Q: The target is an acyltransferase family protein from Cyanophyceae: MGSFAAFSANSALSWPPDPRTLAQLLLTLFQTEVWVEGKEHVPAGPLVVVSNHRSFLDAPVLIAGLDRPIRFACHYYLAQVPLLREIALALDCIPLKQGSRQQIHFFRQAQASLAAGVGVGIFPEGAEQITRETSPGEVGRFQPGFAHLALAAAVDPLPILPVAVWAQEEWRGMDIPMAFFRWFDPTEPRFQQEGGHPVVLYRRVVLRVGSPLWVGRKQRQGSRRERMQVIQELTAAAREQVRLGLAER

The starting binder is a nanobody: EVQLVESGGGLVQPGGSLRLSCAASGFTYSISVASWVRQAPGKGLEWVATISTSGSGTDYVDSVKGRFTISRDNAKKSLYLQMNSLRAEDTAVYYCAAYQMMMRGEPKASDYRGQGTLVTVSS

A model of the two together, with the target as the first chain:
């Protein structure tokens, strides 16, 4: 082992590990195997990753599988739950809470990340999707926030990369009662509902990388009406790419 | 507040070299992934190179691979770009870009690039 000294204590023993290393450790802990189809579609440089969302393993799976620095949007309530908060912070997630001030801060941090050459990941189905039981092939309505972000970004051009997260083999744990989450954040509306929060864990998952949707000067120019149409088209196209990836076997 | 200050630009002949520096101050938390971006006259902002938090992972736009080297010194909160075999098409204002890692979900805005340093490659 002639190169052991070359992996000096400075790099091998740093804590917290970089988010990609942590993602890999989490997948190992949960014995999650990740396969990637269409990896040749992943552009170099900053990008906006969008995908369906069924598990809190989705961000680690995408970070590890695409092998890129990607900061995922995460629901702000994670800051209220011990352990989940520390994991989300260590994965370098960008918290998002509904409300005009919190959306402005999310946008600024997302744009700063893109300008620094780091990807931004968004689950456009919204936070409600992960709190419902869903099937592996199911994809909900996409909200257009990721397309708004891409048009506003300074980086030119900027790709939106749709990725389907297809669970080939999964395991479902016991639901976590909503009352548990209310204990940590009694004001969060999602926690006022009865029932439980489903837990889905992947044993085998296939990432199906769609074709990038490029945002350049042409998409950013024009009237407000024209830009809103571009946003609608990007949102629909991204969802269709994810849907097609989930429909393949 | 957060400040990024680039330096080291100037006029250089094709084939020459320059070393750019970026000093970061005012960051409350660890600086995460950092990069250099550039803007040629009349063009958009182009990503050039990225370096991981530890400094062990680097990536470059194809046009500069083999010629440019990005590095960082985390103790000094500094970022560097060694540019060799410079070409006329490398003429641009170069900016460093960084963000701080969010340890507590702070909503604090940060400048993601400095004022820039001009690199002119001309005979």
């Amino acid at each position: 082992m002639g190169s052991f000294a070359a992996f000096s204590a400075n790099s091998a023993l740093s804590w917290p590990p970089d988010p990609r290393t942590l993602a890999q450790l989490l997948l190992t802990l949960f014995q999650t195997e990740v396969w990637v189809e269409g990896k040749e579609h992943v552009p170099a440089g900053p990008l906006v990753v969008v995908s369906n969302h069924r598990s809190f393993l989705d961000a680690p799976v995408l970070i590890a599988g695409l092998d890129r620095p990607i900061r995922f949007a995460c629901h702000y309530y994670l800051a209220q739950v011990p352990l989940l908060r520390e994991i989300a912070l260590a994965l370098d997630c960008i918290p998002l809470k509904q409300g005009s001030r919190q959306q402005i801060h999310f946008f600024r941090q997302a744009q700063a990340s893109l300008a620094a050459g780091v990807g931004v990941g968004i689950f456009p189905e919204g936070a409600e999707q992960i709190t419902r039981e869903t099937s592996p092939g199911e994809v909900g309505r996409f909200q257009p926030g990721f397309a708004h972000l891409a048009l506003a970004a300074a980086v030119d051009p900027l790709p939106i990369l749709p990725v389907a997260v297809w669970a080939q083999e999964e395991w479902r744990g016991m639901d976590i009662p909503m009352a548990f989450f209310r204990w940590f954040d009694p004001t969060e509306p999602r926690f006022q509902q009865e029932g439980g929060h489903p837990v889905v864990l992947y044993r085998r998952v296939v990432l199906r990388v769609g074709s990038p949707l490029w945002v350049g000067r042409k998409q950013r120019q024009g009237s407000r009406r024209e830009r809103m149409q571009v946003i609608q088209e990007l949102t629909a196209a991204a969802r269709e790419q994810v849907r097609l990836g989930l429909a393949e076997r | 507040e957060v400040q990024l200050v680039e330096s080291g630009g100037g006029l250089v002949q094709p084939g020459g070299s320059l070393r750019l520096s970026c000093a970061a101050s005012g960051f409350t938390y660890s600086i995460s992934v950092a990069s250099w971006v550039r803007q040629a006259p009349g063009k958009g902002l182009e990503w050039v190179a990225t370096i991981s938090t530890s400094g062990s992972g680097t990536d470059y736009v194809d046009s500069v691979k083999g010629r440019f080297t990005i590095s960082r010194d985390n103790a000094k909160k500094s970022l560097y770009l060694q540019m060799n075999s410079l070409r006329a098409e490398d003429t641009a204002v170069y900016y460093c870009a960084a963000y701080q890692m969010m340890m507590r979900g702070e909503p604090k805005a940060s400048d993601y690039r400095g004022q820039g340093t001009l690199v002119t490659v001309s005979s």

Where do they meet?

A: The target site combines helical residues such as Arg20, Ala112 and Ala116, strand residue Arg71, and loops bearing Trp15, Ala44, Asp92 and Val118. Numbering is sequential along each chain and follows no antibody scheme. All structures and binding effects here are computed and would need confirming by experiment.

Q: What does p.Ser30Asn+p.Asp111Val do to the nanobody?

A: Predicted affinity increases, making this the best design so far. Neither original residue has a steady contact. Now Asn30 in CDR1 grazes target Trp15 and Pro16, while Val111 in CDR3 rests against target Ala112. Valine plausibly suits that nonpolar spot, but the pose also shifts, and neither mutation can be credited alone.

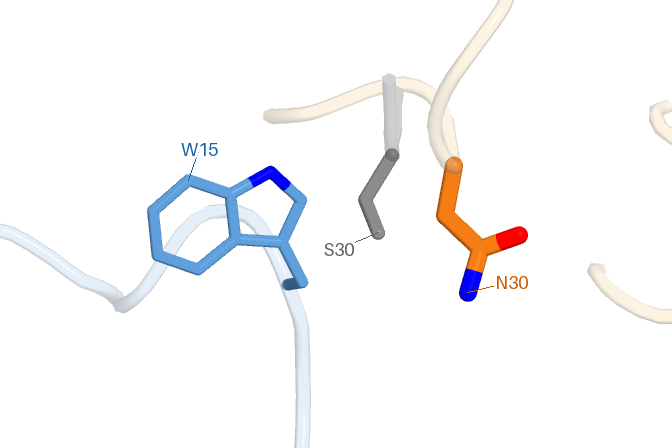
The p.Ser30Asn mutation near target Trp15, with the old binder overlaid on the new pose, the old side chain gray, the new orange and the target blue. Each close-up shows one of several predicted models, with close polar atoms joined by dashes; a bond that most other predictions lack is treated as absent in the text.

Q: Building on that, what about p.Ser35Asp?

A: Predicted affinity decreases sharply. Ser35 in CDR1 hydrogen-bonds to the backbone of target Ala116, whereas the variant has no reliable pose. A larger, charged aspartate probably cannot replace the hydroxyl so close to the target backbone.

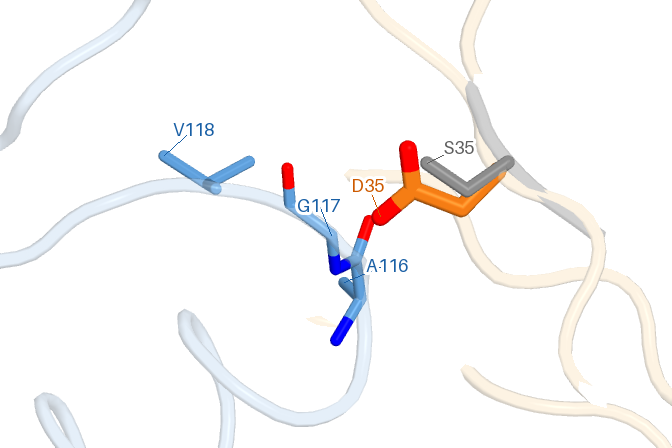
The p.Ser35Asp variant overlaid on the earlier pose, with target Ala116, Gly117 and Val118.

Q: And p.Ala97Ile?

A: There is a large decrease in predicted affinity. The methyl of Ala97 in CDR3 sits against target Ala116. The variant cannot be placed with confidence, so crowding by the branched isoleucine is only an inference.

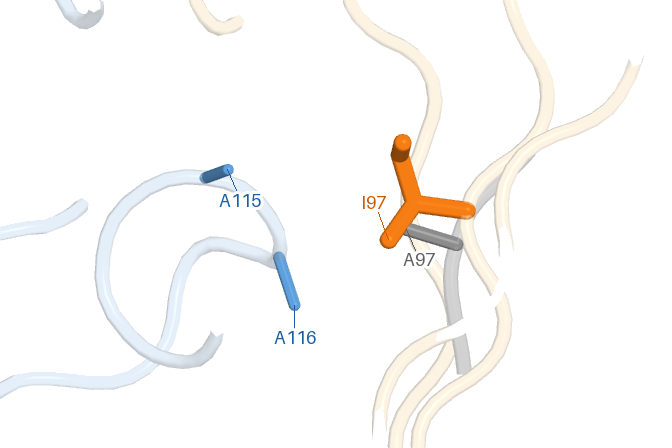
The p.Ala97Ile mutation beside target Ala115 and Ala116.

Q: How does p.Tyr29Phe fare?

A: Its predicted affinity decreases. Tyr29 in CDR1 lies against target Trp15 and Pro16; phenylalanine keeps no steady contact, and the pose shifts. The hydroxyl may help position the ring, although no hydrogen bond to the target accounts for this.

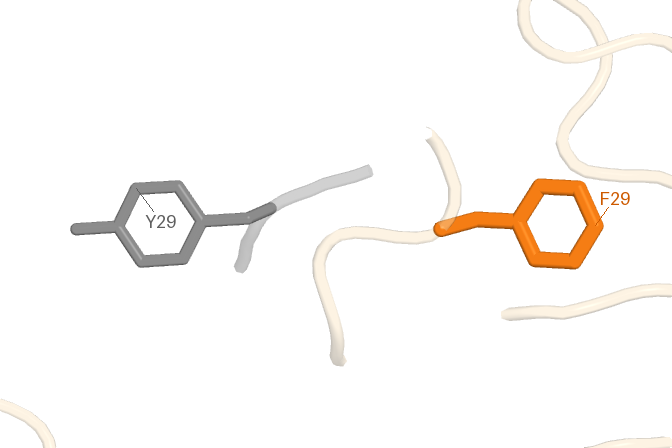
The p.Tyr29Phe mutation, with the old binder overlaid on the new pose.

Q: What happens with p.Pro107Val+p.Ala109Leu?

A: Predicted affinity decreases greatly. In CDR3, Pro107 has no lasting target contact, and Ala109 only brushes target Gln109. No dependable pose emerges for the variant. Losing proline's rigidity could reshape the loop, or leucine could be too bulky, but the two effects cannot be separated.

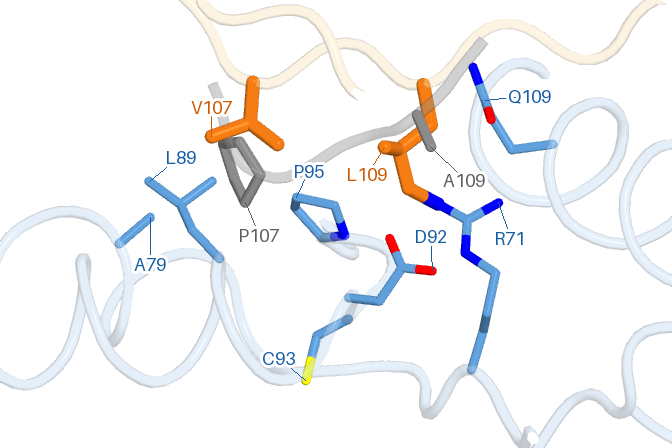
The p.Pro107Val+p.Ala109Leu mutations amid target residues including Arg71, Leu89, Asp92 and Gln109.

Q: What about p.Ala109Phe alone?

A: That decreases predicted affinity. Where alanine skims target Gln109, the ring presses against target Arg71 and Asp92. Meanwhile, binder Tyr29 loses its packing with target Trp15, and binder Met101 with target Pro16. Bulk here seems to cost more elsewhere than it adds locally.

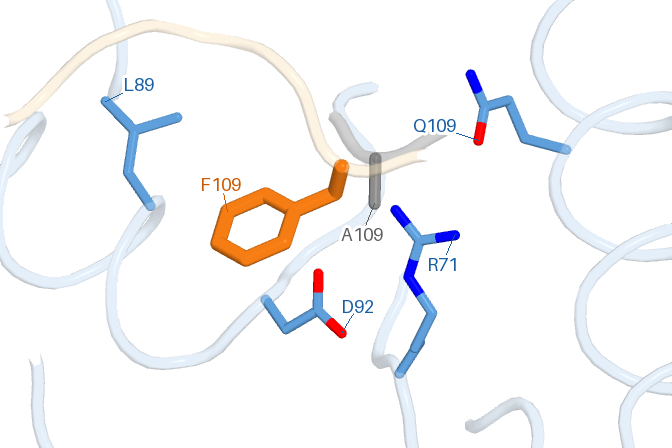
The p.Ala109Phe mutation with target Arg71, Leu89, Asp92 and Gln109.

Q: And p.Ala97Asp?

A: Predicted affinity decreases steeply, and alanine's fit against target Ala116 gives way to an uncertain pose. Burying a charge is probably costly, but since isoleucine also fares badly, limited room is the simpler shared explanation.

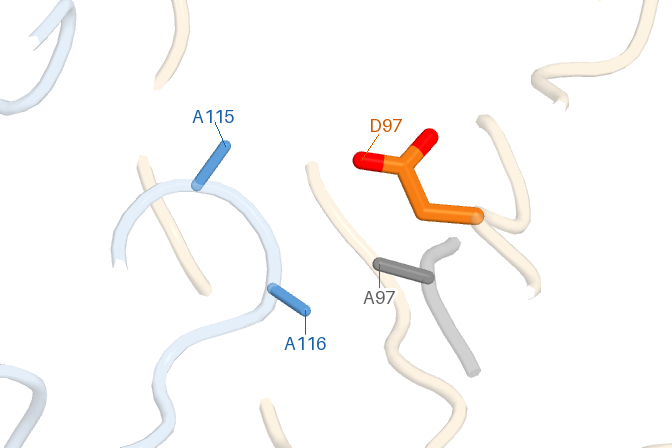
The p.Ala97Asp mutation beside target Ala115 and Ala116.

Q: What does p.Asn30Ile do?

A: Predicted affinity is essentially unchanged. Asparagine's light touch on target Trp15 and Pro16 disappears, suggesting that it contributes little. The best design so far still carries only p.Ser30Asn+p.Asp111Val.

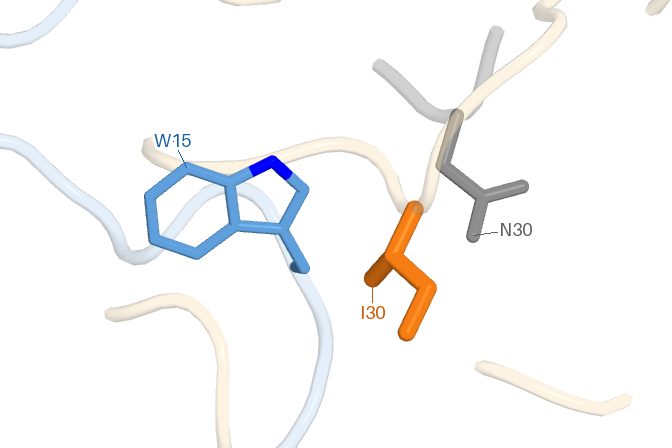
The p.Asn30Ile mutation near target Trp15.

Q: How about p.Tyr99Ser+p.Val111Asp?

A: The pair greatly decreases predicted affinity. Tyr99 in CDR3 both packs against and hydrogen-bonds to target Asp92, while binder Val111 meets target Ala112. The variant has no trustworthy pose; the missing ring, the added charge or both could be responsible.

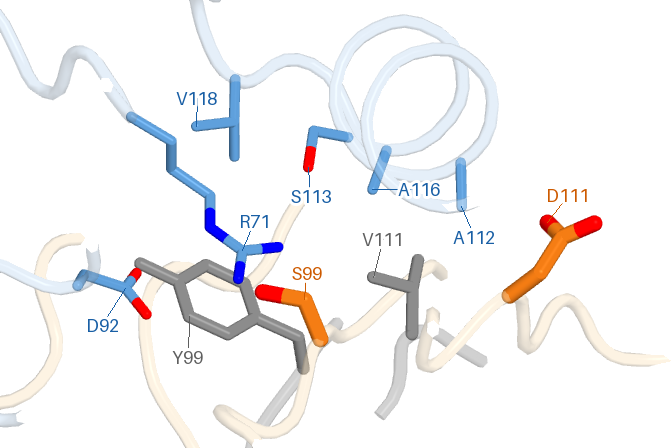
The p.Tyr99Ser+p.Val111Asp mutations with target residues including Arg71, Asp92 and Ala112.

Q: What comes of p.Gly105Val?

A: Predicted affinity increases, and this variant becomes the best design so far. Gly105 in CDR3 hardly reaches target Leu89, whereas valine settles against target Pro95. That nonpolar contact, or a less flexible loop, may outweigh the packing lost between binder Leu45 and target Ala115.

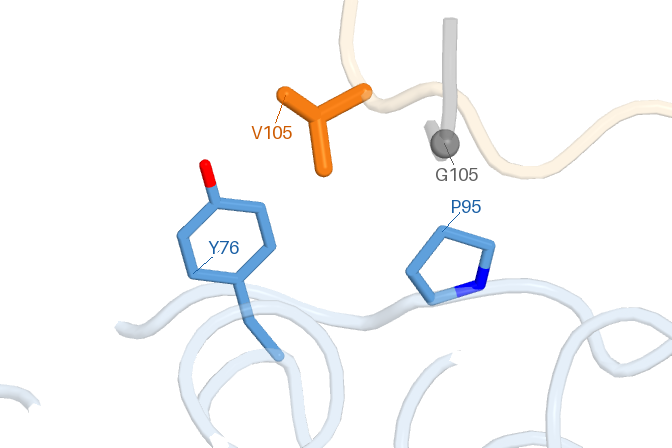
The p.Gly105Val mutation near target Tyr76 and Pro95, with the old binder overlaid on the new pose.

Q: With that valine kept, what does p.Ser52Asp do?

A: It brings a large increase in predicted affinity and is carried forward. Ser52 in CDR2 only grazes target Arg20, but aspartate forms a salt bridge with it, apparently outweighing repulsion from nearby target Asp18. Packing also appears elsewhere, including binder Met103 against target Ala90 and binder Ala109 against target Gln109.

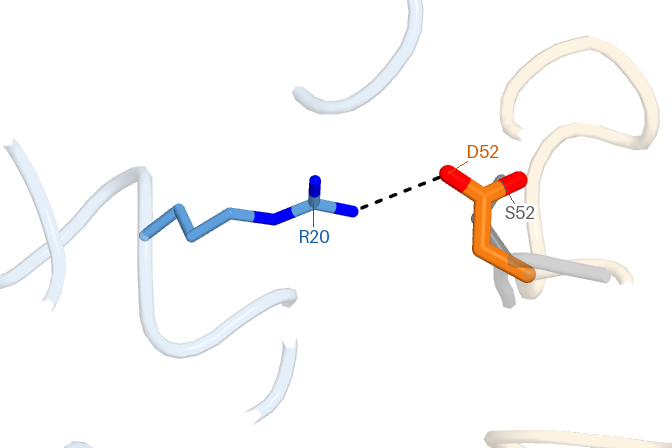
The p.Ser52Asp mutation beside target Arg20.

Q: And p.Asn30Val?

A: Predicted affinity stays about level, so asparagine remains. In the best design so far, Asn30 hydrogen-bonds to the backbone of target Trp15. Valine bonds there through its own backbone and leans on target Ser14, while CDR3 contacts with target Gln109 are lost. Like isoleucine, it suggests a tolerant position.

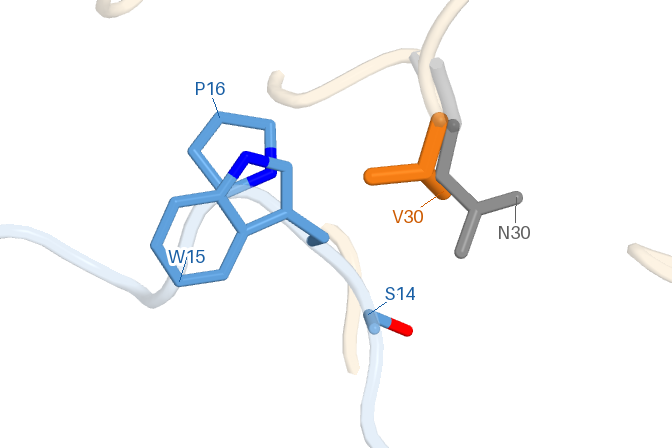
The p.Asn30Val mutation with target Ser14, Trp15 and Pro16.

Q: What about p.Asp59Glu?

A: There is no appreciable change in predicted affinity, and aspartate stays. Asp59 in CDR2 rests on target Ala44. The longer glutamate keeps that contact, adding a salt bridge to target Arg68 and a hydrogen bond to the backbone of target Gly45. The contacts do not explain why nothing is gained.

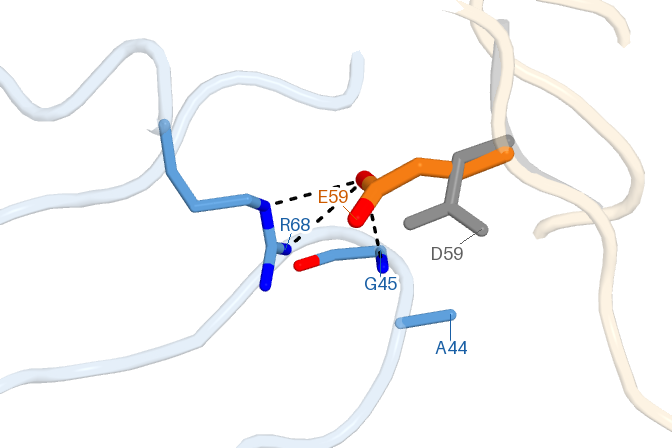
The p.Asp59Glu mutation with target Ala44, Gly45 and Arg68.

Q: How does p.Tyr99Ser+p.Val111Asp fare on this background?

A: Predicted affinity again decreases sharply, so the pair is dropped. Here binder Tyr99 hydrogen-bonds to target Arg71 and Asp92 and packs against both and Val118; serine scarcely reaches them. Binder Val111 covers target Ala112 and Ala116, whereas aspartate gives up Ala116 but gains a salt bridge to target Arg71 and a hydrogen bond to target Ser113. The new polar contacts apparently cannot repay the combined losses.

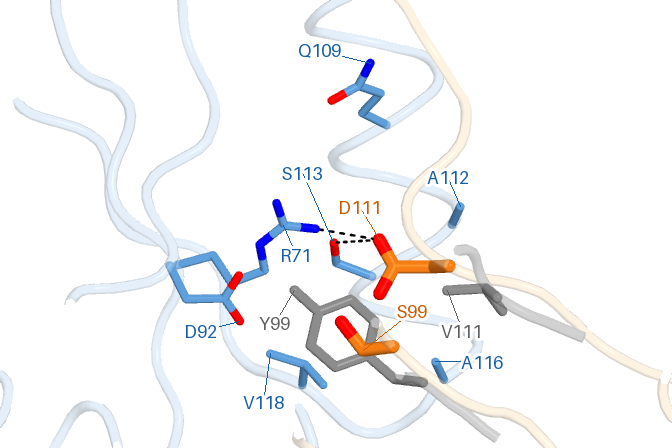
The p.Tyr99Ser+p.Val111Asp mutations with target residues including Arg71, Asp92, Ser113 and Val118.

Q: Which design is best overall?

A: The one carrying p.Ser30Asn+p.Ser52Asp+p.Gly105Val+p.Asp111Val, with a confidently modelled interface and far higher predicted affinity than the start: EVQLVESGGGLVQPGGSLRLSCAASGFTYNISVASWVRQAPGKGLEWVATIDTSGSGTDYVDSVKGRFTISRDNAKKSLYLQMNSLRAEDTAVYYCAAYQMMMRVEPKASVYRGQGTLVTVSS

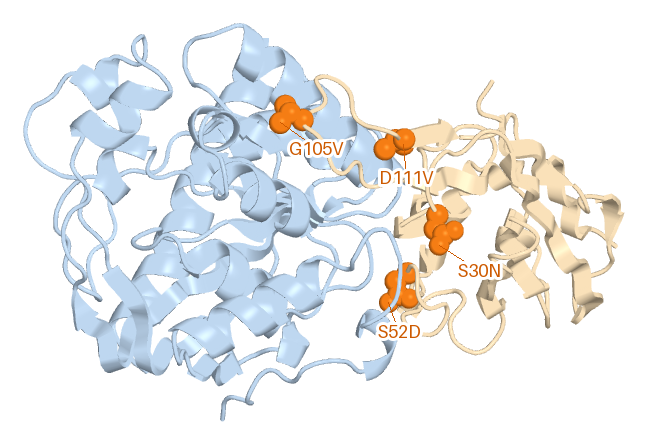
The whole final complex, with the target pale blue, the binder pale orange and side chains that differ from the start as orange spheres.

Q: So what does this target want from a binder?

A: The predictions favor aspartate at binder position 52, facing target Arg20, and tyrosine at 29, against target Trp15 and Pro16. They favor keeping binder Ser35 and Ala97 small beside target Ala116. Binder Tyr99, spanning target Arg71 and Asp92, and nonpolar binder Val111 are supported as a pair. Valine is preferred to glycine at binder position 105, although its packing does not persist in the final model. The nanobody's framework residues Leu45 and Trp47 also line the interface, but no variant tests them.

Binder positions 30 and 59 tolerate the substitutions tried. The predictions argue against bulk or charge at 35 and 97, phenylalanine at 29 or 109, and assuming that every added salt bridge helps.